# Side-chain replacements in a minibinder against a Chloroflexota antitoxin

The target is an antitoxin from Chloroflexota.

Target sequence: MRSVRQTQSLKLPAKLFEQMPRGIRAQREIITLGLQQWRVRKSLEKYRRGECTLAFAAQDAGITLREIIPLAYAYGLEPAVELPEHDLTPDEAARL

Starting binder: SKEEIEQLKKNLEESIEILREMPDEGDKEAREKIGDALEKIIKIAEEGKDRKELGKLWGEVKEEVKKLKDPESRLLANEIMILVIRYIKLLR

Backbone model:
Amino acid sequence: MRSVRQTQSLKLPAKLFEQMPRGIRAQREIITLGLQQWRVRKSLEKYRRGECTLAFAAQDAGITLREIIPLAYAYGLEPAVELPEHDLTPDEAARL
Amino acid sequence: SKEEIEQLKKNLEESIEILREMPDEGDKEAREKIGDALEKIIKIAEEGKDRKELGKLWGEVKEEVKKLKDPESRLLANEIMILVIRYIKLLR
């Protein structure tokens, strides 16, 4: 039976360390919130560069499509207008 | 590729449902028209007939999307338009 879990230490700059709460539970919560926000930002960067759809970005970030829509707007994103699918004319769509 | 088609259709149905259910009241009528037209486009693509009607409906969707004033509605509508075209291409 496993008796010890793997843990790691993280060294922080003094200014950041001074702002950290003392309790381990609060520290884990801060890191968890930061990781969630970081994942959302990384996924939205992929979307902004045209590397994925918004639905894929949501899956990549671990949130729902409903949740990522307002975040994408707050992040100032627009659909990837350079994708040929978006600009098809009626005639082009009919020929698909 | 059969699995890709099924997954993309499921994503499209969910996305259209989200579009219809968005809380903004100002764009509600436009979102309903967009959803209705997109569902017709999907059905026509699956049946493989009446491609001119598909193109006509696509033009109507583009015009209705221009009427959207709510930014979140506009973002989602444009996303769905991309997914519909990818779905049609997969059905070929």

All structures and effects on binding described here are computed, and should be read as plausible estimates rather than measurements.

## 1. I88V and K89R

If I88V and K89R are made in the starting binder, it is predicted to bind about equally well. Both helix 4 positions still lie against the target's Leu96, and Arg89 adds a salt bridge to its Glu85. These conservative replacements bring no net gain, and the starting design remains the parent.

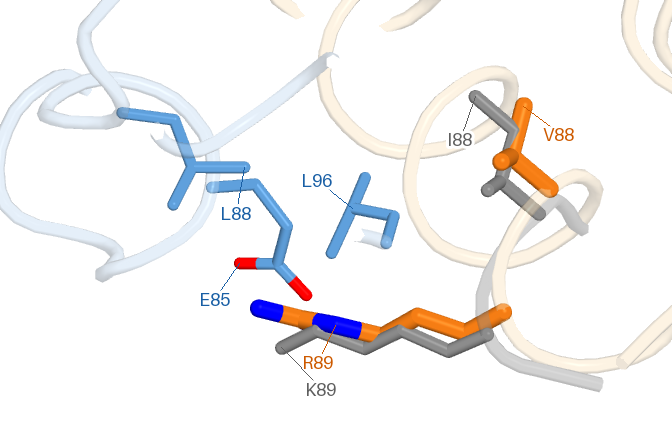
K89R and I88V beside target Glu85, Leu88 and Leu96, with old side chains gray, new ones orange and target residues blue. Only one of the repeated predictions is pictured each time, with dashes for its possible hydrogen bonds; a bond that most other predictions lack is treated as absent in the text.

## 2. N78A

Predicted binding after N78A remains comparable. In helix 4, Asn78 rests against the target's Pro79 and His86 and hydrogen-bonds to the latter; alanine retains only a backbone hydrogen bond to His86. The amide side chain appears dispensable, and the parent is unchanged.

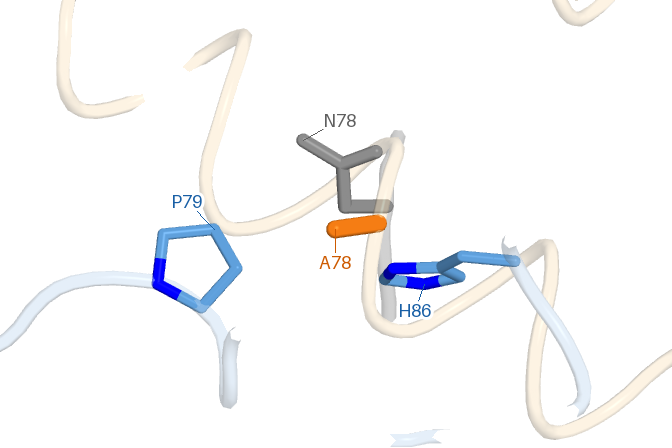
N78A with target Pro79 and His86.

## 3. E21W, L54P and I88D

The E21W, L54P, I88D candidate looks like a step backward in the model, which cannot place it reliably, and is set aside. In the parent, Glu21 pairs with target Arg66, while Leu54 and Ile88 meet target Ala93 and Leu96. Losing the salt bridge, putting proline into helix 3 or setting a charge against leucine could each be responsible.

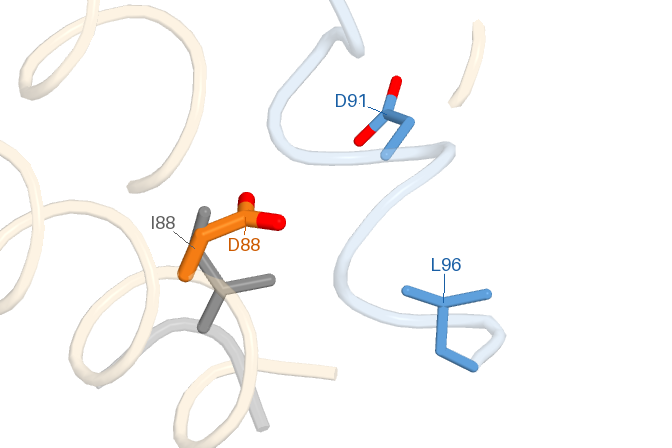
I88D with target Asp91 and Leu96.

## 4. I85T and R86K

With I85T and R86K, the binder is expected to bind about as well as the parent, which stays. Thr85 only grazes the target's Glu85, Leu88 and Leu96, where isoleucine fits closely, and Lys86 lacks arginine's salt bridge to that glutamate. The contacts do not explain why these losses cost so little.

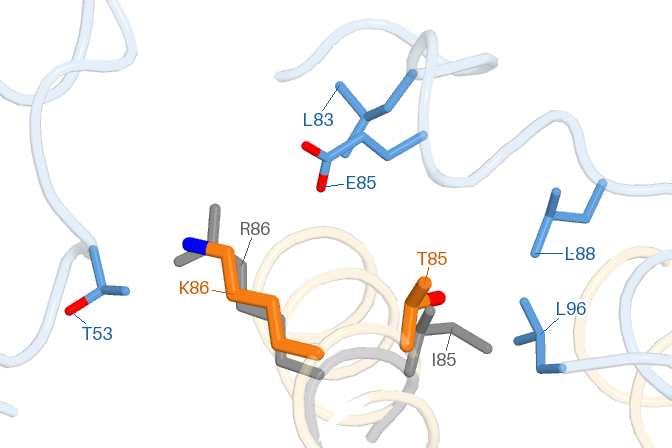
I85T and R86K with target Thr53, Leu83, Glu85, Leu88 and Leu96.

## 5. E21T and M81K

Predicted binding after E21T and M81K improves greatly, and this candidate becomes the parent. In helix 1, Thr21 exchanges a salt bridge with target Arg66 for a hydrogen bond. In helix 4, a methionine that scarcely reaches target His86 gives way to a lysine paired with target Asp87. A positive charge plausibly suits this acidic stretch, although neither replacement is tested alone.

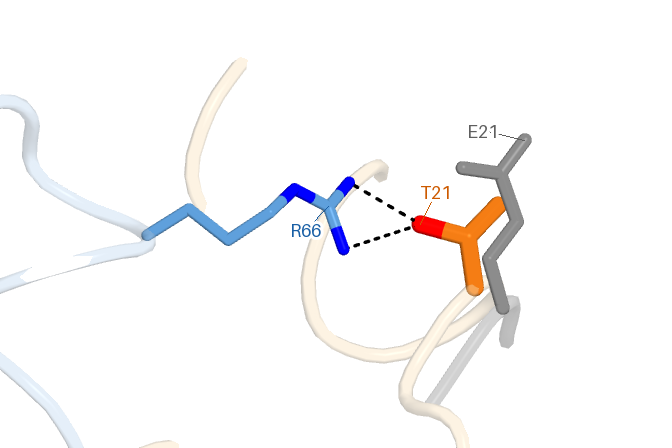
E21T with target Arg66.

## 6. E17N, R74K and K81Y

The E17N, R74K, K81Y candidate looks like a predicted setback and is not kept. Binder position 17 remains marginal to target Arg66, and Lys74 gains contact with target Pro79. Tyr81 lies against target His86 and hydrogen-bonds to its backbone, but gives up the salt bridge to Asp87, which may be the more valuable interaction.

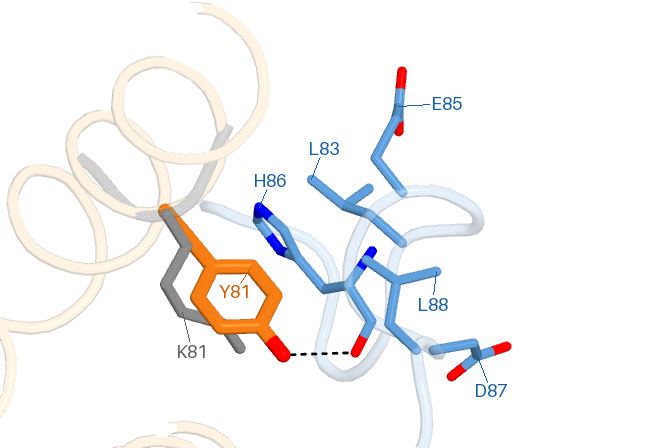
K81Y with target Leu83, Glu85, His86, Asp87 and Leu88.

## 7. L83R and I85F

If L83R and I85F are made, the binder is predicted to bind far worse, with no dependable placement, so the parent stands. Its Leu83 meets target Thr53, and its Ile85 meets target Leu88 and Leu96. A long charged side chain or a rigid ring may be too bulky for these helix 4 sites.

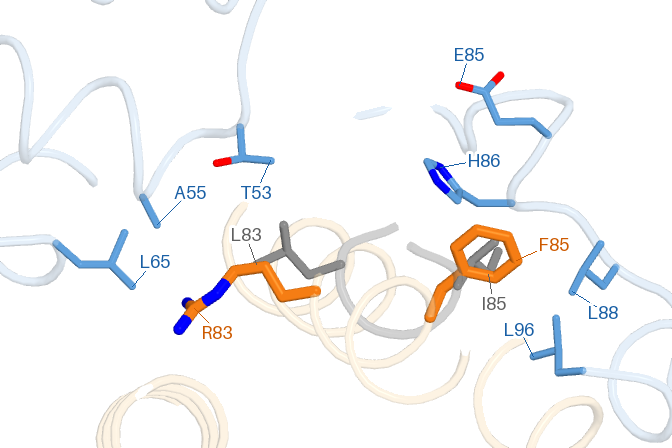
I85F and L83R with nearby target residues, including Thr53, Leu88 and Leu96.

## 8. L75I, N78A and I82T

Modelled binding after L75I, N78A and I82T improves, giving a new parent. In helix 4, Ile75 keeps leucine's contact with target Ala72 and extends it to Tyr73 and Ala80. Thr82, replacing an isoleucine with no steady partner, touches target Leu83 and hydrogen-bonds to His86, as does the backbone of binder Ala78. Since N78A alone is neutral in the starting design, the other replacements or the combination probably account for the gain.

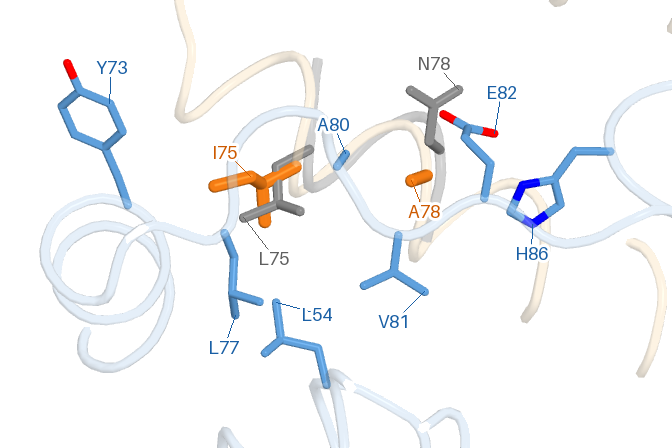
L75I and N78A with nearby target residues, including Tyr73, Ala80 and His86.

## 9. K56Y and W58F

The K56Y, W58F candidate looks like a large step backward in the prediction and is dropped. In helix 3, position 56 loses a faint contact with target Pro90. Phe58 reaches target Ala93 and Leu96 but cannot reproduce tryptophan's hydrogen bond to the Leu88 backbone. Binder Lys62 also loses its bonds to this target loop, suggesting that a donor at position 58 helps hold it.

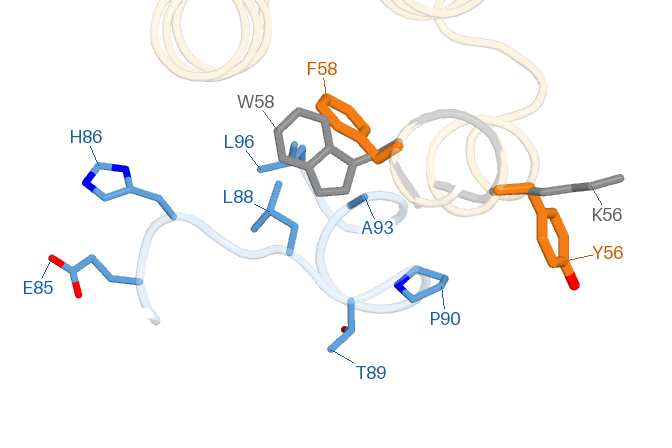
W58F and K56Y with nearby target residues, including Leu88, Pro90, Ala93 and Leu96.

## 10. N11H, I18Y and A78E

With N11H, I18Y and A78E, the binder is expected to bind far worse, and the parent is retained. In helix 1, His11 preserves contact with target Ala55, but Tyr18 keeps only Arg66 of the target's Leu65–Arg66 pair. Binder Glu78 loses the backbone bond to target His86 and approaches target Glu82, where repulsion between like charges may contribute.

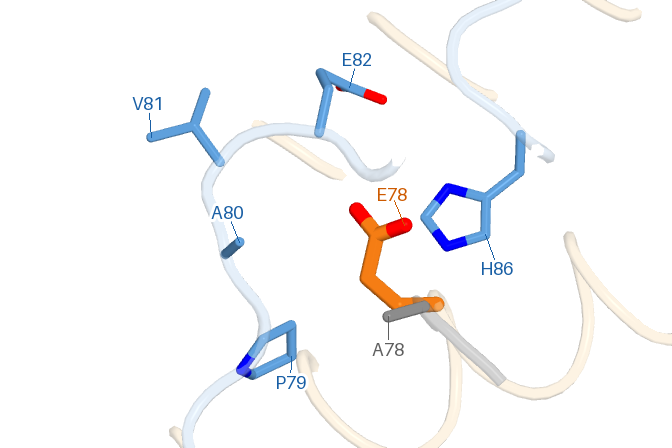
A78E with target Pro79, Ala80, Val81, Glu82 and His86.

## 11. E72M, T82A and L83D

Predicted binding after E72M, T82A and L83D deteriorates sharply, and none is carried forward. In helix 4, Met72 adds target Tyr73 to glutamate's contacts with Ile69 and Pro70. However, Ala82 loses threonine's hydrogen bonding to target His86, and Asp83 introduces a charge while still only skimming target Thr53. These latter changes seem the likelier causes.

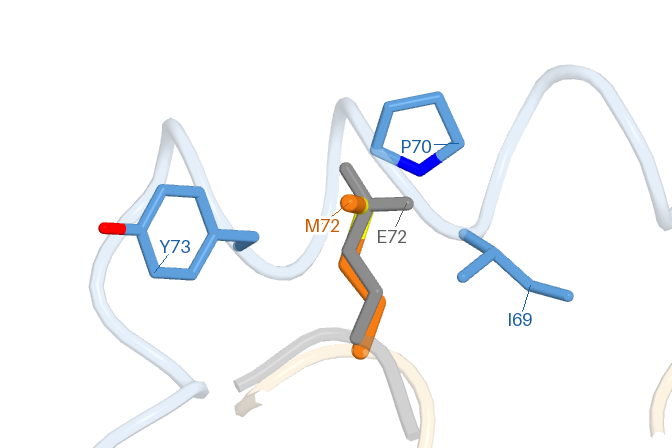
E72M with target Ile69, Pro70 and Tyr73.

## 12. P71L, R74S and A78H

The P71L, R74S, A78H candidate looks much poorer in the model and is discarded. Leu71 keeps proline's contact with target Tyr73 but not Glu78, and position 74 remains peripheral. Binder His78 retains the backbone bond to target His86 and adds contact with Pro79. Elsewhere, binder Trp58 and Lys62 lose contacts with target His86 and Asp87, though the cause is unclear.

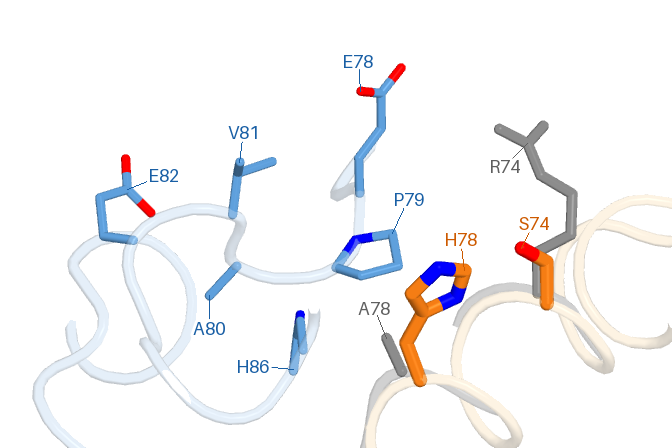
A78H and R74S with nearby target residues, including Glu78, Pro79 and His86.

## 13. K52L, E72D and R92Q

If K52L, E72D and R92Q are made, the binder is predicted to bind far worse, leaving the parent in place. Leu52 loses a slight contact with target Ala94, while Asp72 still meets target Ile69 and Pro70. The terminal Gln92 forfeits arginine's hydrogen bonds to the backbone of target Arg95 and Leu96. Binder Arg51 also releases Leu96, so a loosened hold on the target's C-terminus is a plausible explanation.

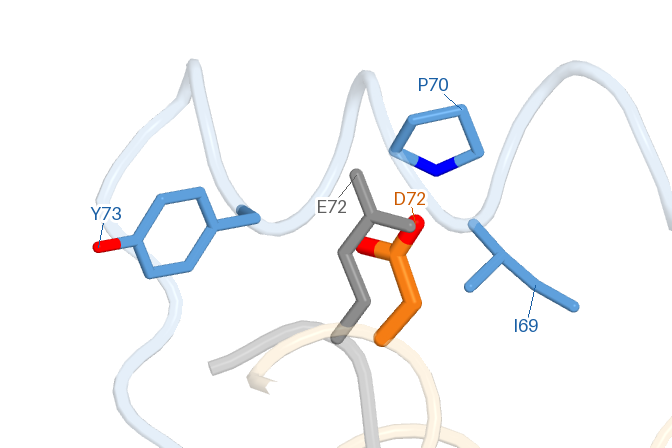
E72D with target Ile69, Pro70 and Tyr73.

## 14. E72L

Computed binding after E72L improves, and the candidate becomes the parent. Leucine keeps the contacts with target Ile69 and Pro70 and adds Tyr73. This largely nonpolar patch probably prefers a hydrocarbon side chain to a carboxylate, which is costly to strip of water. Methionine makes the same contacts in candidate 11, where the accompanying replacements may mask any benefit.

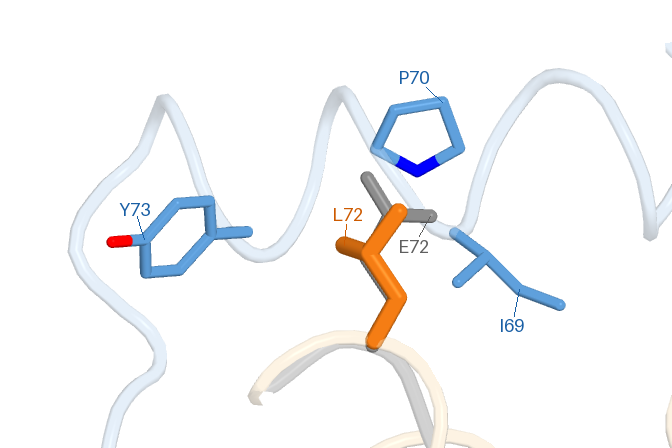
E72L with target Ile69, Pro70 and Tyr73.

## 15. I18Y, R74G and E79V

The I18Y, R74G, E79V candidate looks like a major predicted setback, lacks a trustworthy bound structure, and is not kept. In the parent, Ile18 meets target Leu65 and Arg66, Arg74 pairs with target Glu78, and Glu79 hydrogen-bonds to the backbone of target Leu54 and Ala55. Valine cannot supply those hydrogen bonds and glycine may weaken helix 4, but the effects cannot be separated.

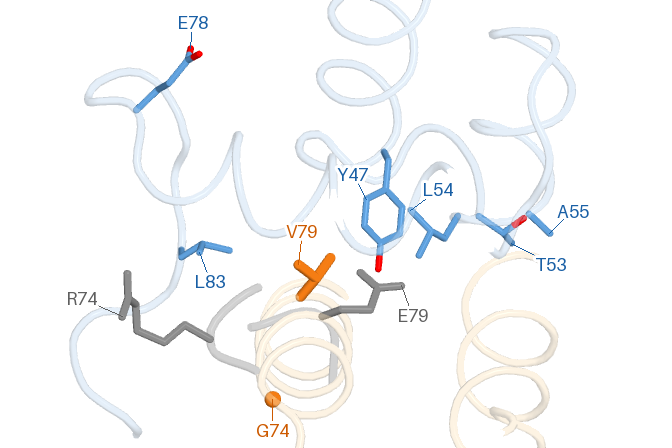
E79V and R74G with nearby target residues, including Thr53, Leu54, Ala55 and Glu78.

## 16. E79P and I85K

With E79P and I85K, the binder is expected to bind far worse, its position is uncertain, and the parent remains. Proline removes the carboxylate that engages target Leu54 and Ala55 and probably distorts helix 4. Lysine puts a charge where isoleucine meets target Leu88 and Leu96. Either could be enough.

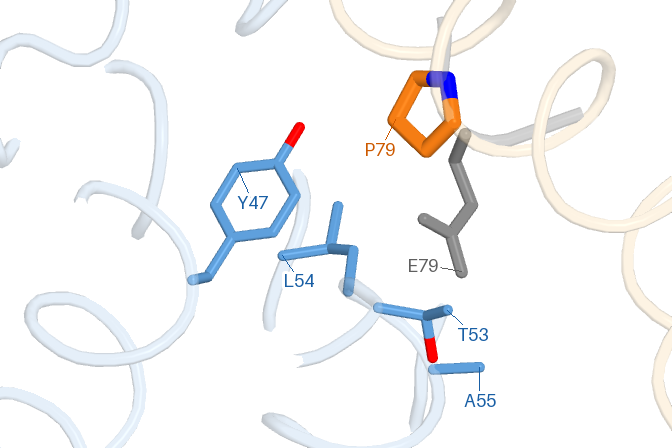
E79P, laid onto the parent's pose, with target Tyr47, Thr53, Leu54 and Ala55.

## 17. S15A, W58Y and S73M

Predicted binding after S15A, W58Y and S73M improves, and all are retained. Tyr58 keeps contact with target Leu88 and Ala93 and moves the hydrogen bond from the Leu88 backbone to that of His86. Unlike phenylalanine, it offers both a ring and a donor. Binder Ala15 only brushes target Leu65 and Met73 has no steady partner, but both favor helices more than serine does and may share the credit.

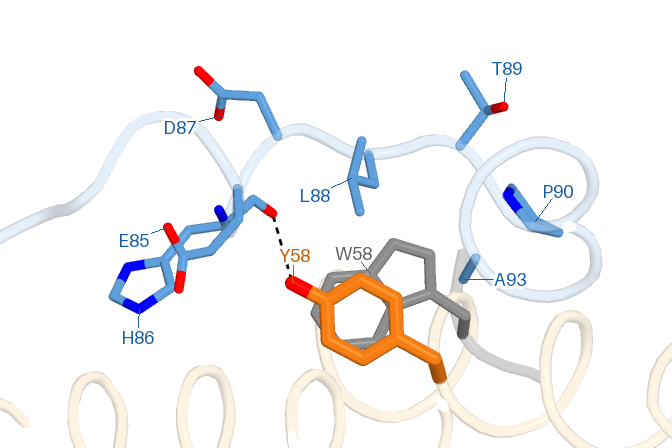
W58Y with nearby target residues, including His86, Leu88 and Ala93.

## What the target wants from a binder

Candidate 17 is the best design overall and is predicted to bind far better than the start. It carries S15A, E21T, W58Y, E72L, S73M, L75I, N78A, M81K and I82T.

Final binder: SKEEIEQLKKNLEEAIEILRTMPDEGDKEAREKIGDALEKIIKIAEEGKDRKELGKLYGEVKEEVKKLKDPLMRILAAEIKTLVIRYIKLLR

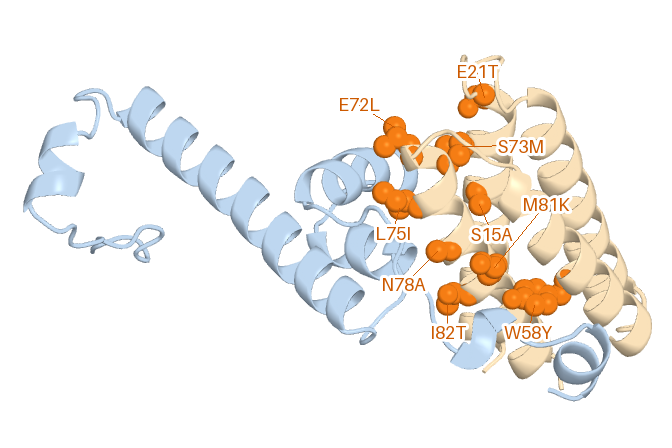
The final complex, with the target pale blue, the binder pale orange and side chains that differ from the start as orange spheres.

The predictions favor an interface centered on binder helix 4, with nonpolar Leu72, Ile75 and Leu76 covering the target's Ile69–Tyr73 patch. The best-isolated gain is leucine at position 72. Aliphatic residues at binder positions 85 and 88 suit target Leu96, although threonine and valine, respectively, are tolerated. In helix 1, Ile18 and Thr21 engage the target around Arg66.

Polar groups are favored where the target exposes backbone or charge. Binder Glu79 bonds to target Leu54 and Ala55, and a small Ala78 and a hydroxyl-bearing Thr82 suit target His86. Lys81 finds an acidic partner, target Glu82 in the final model. An aromatic donor at binder position 58, together with Lys62, holds target residues 86–88, while binder Arg51 and Arg92 secure the target's C-terminus.

With the caution that the losing replacements all come in combinations, the predictions argue against proline within the binder's helices, large or acidic residues at position 78, tyrosine at 18, charge at 83, 85 or 88, a bulky ring at 85, and removal of the hydrogen-bonding groups at 58, 79, 82 and 92.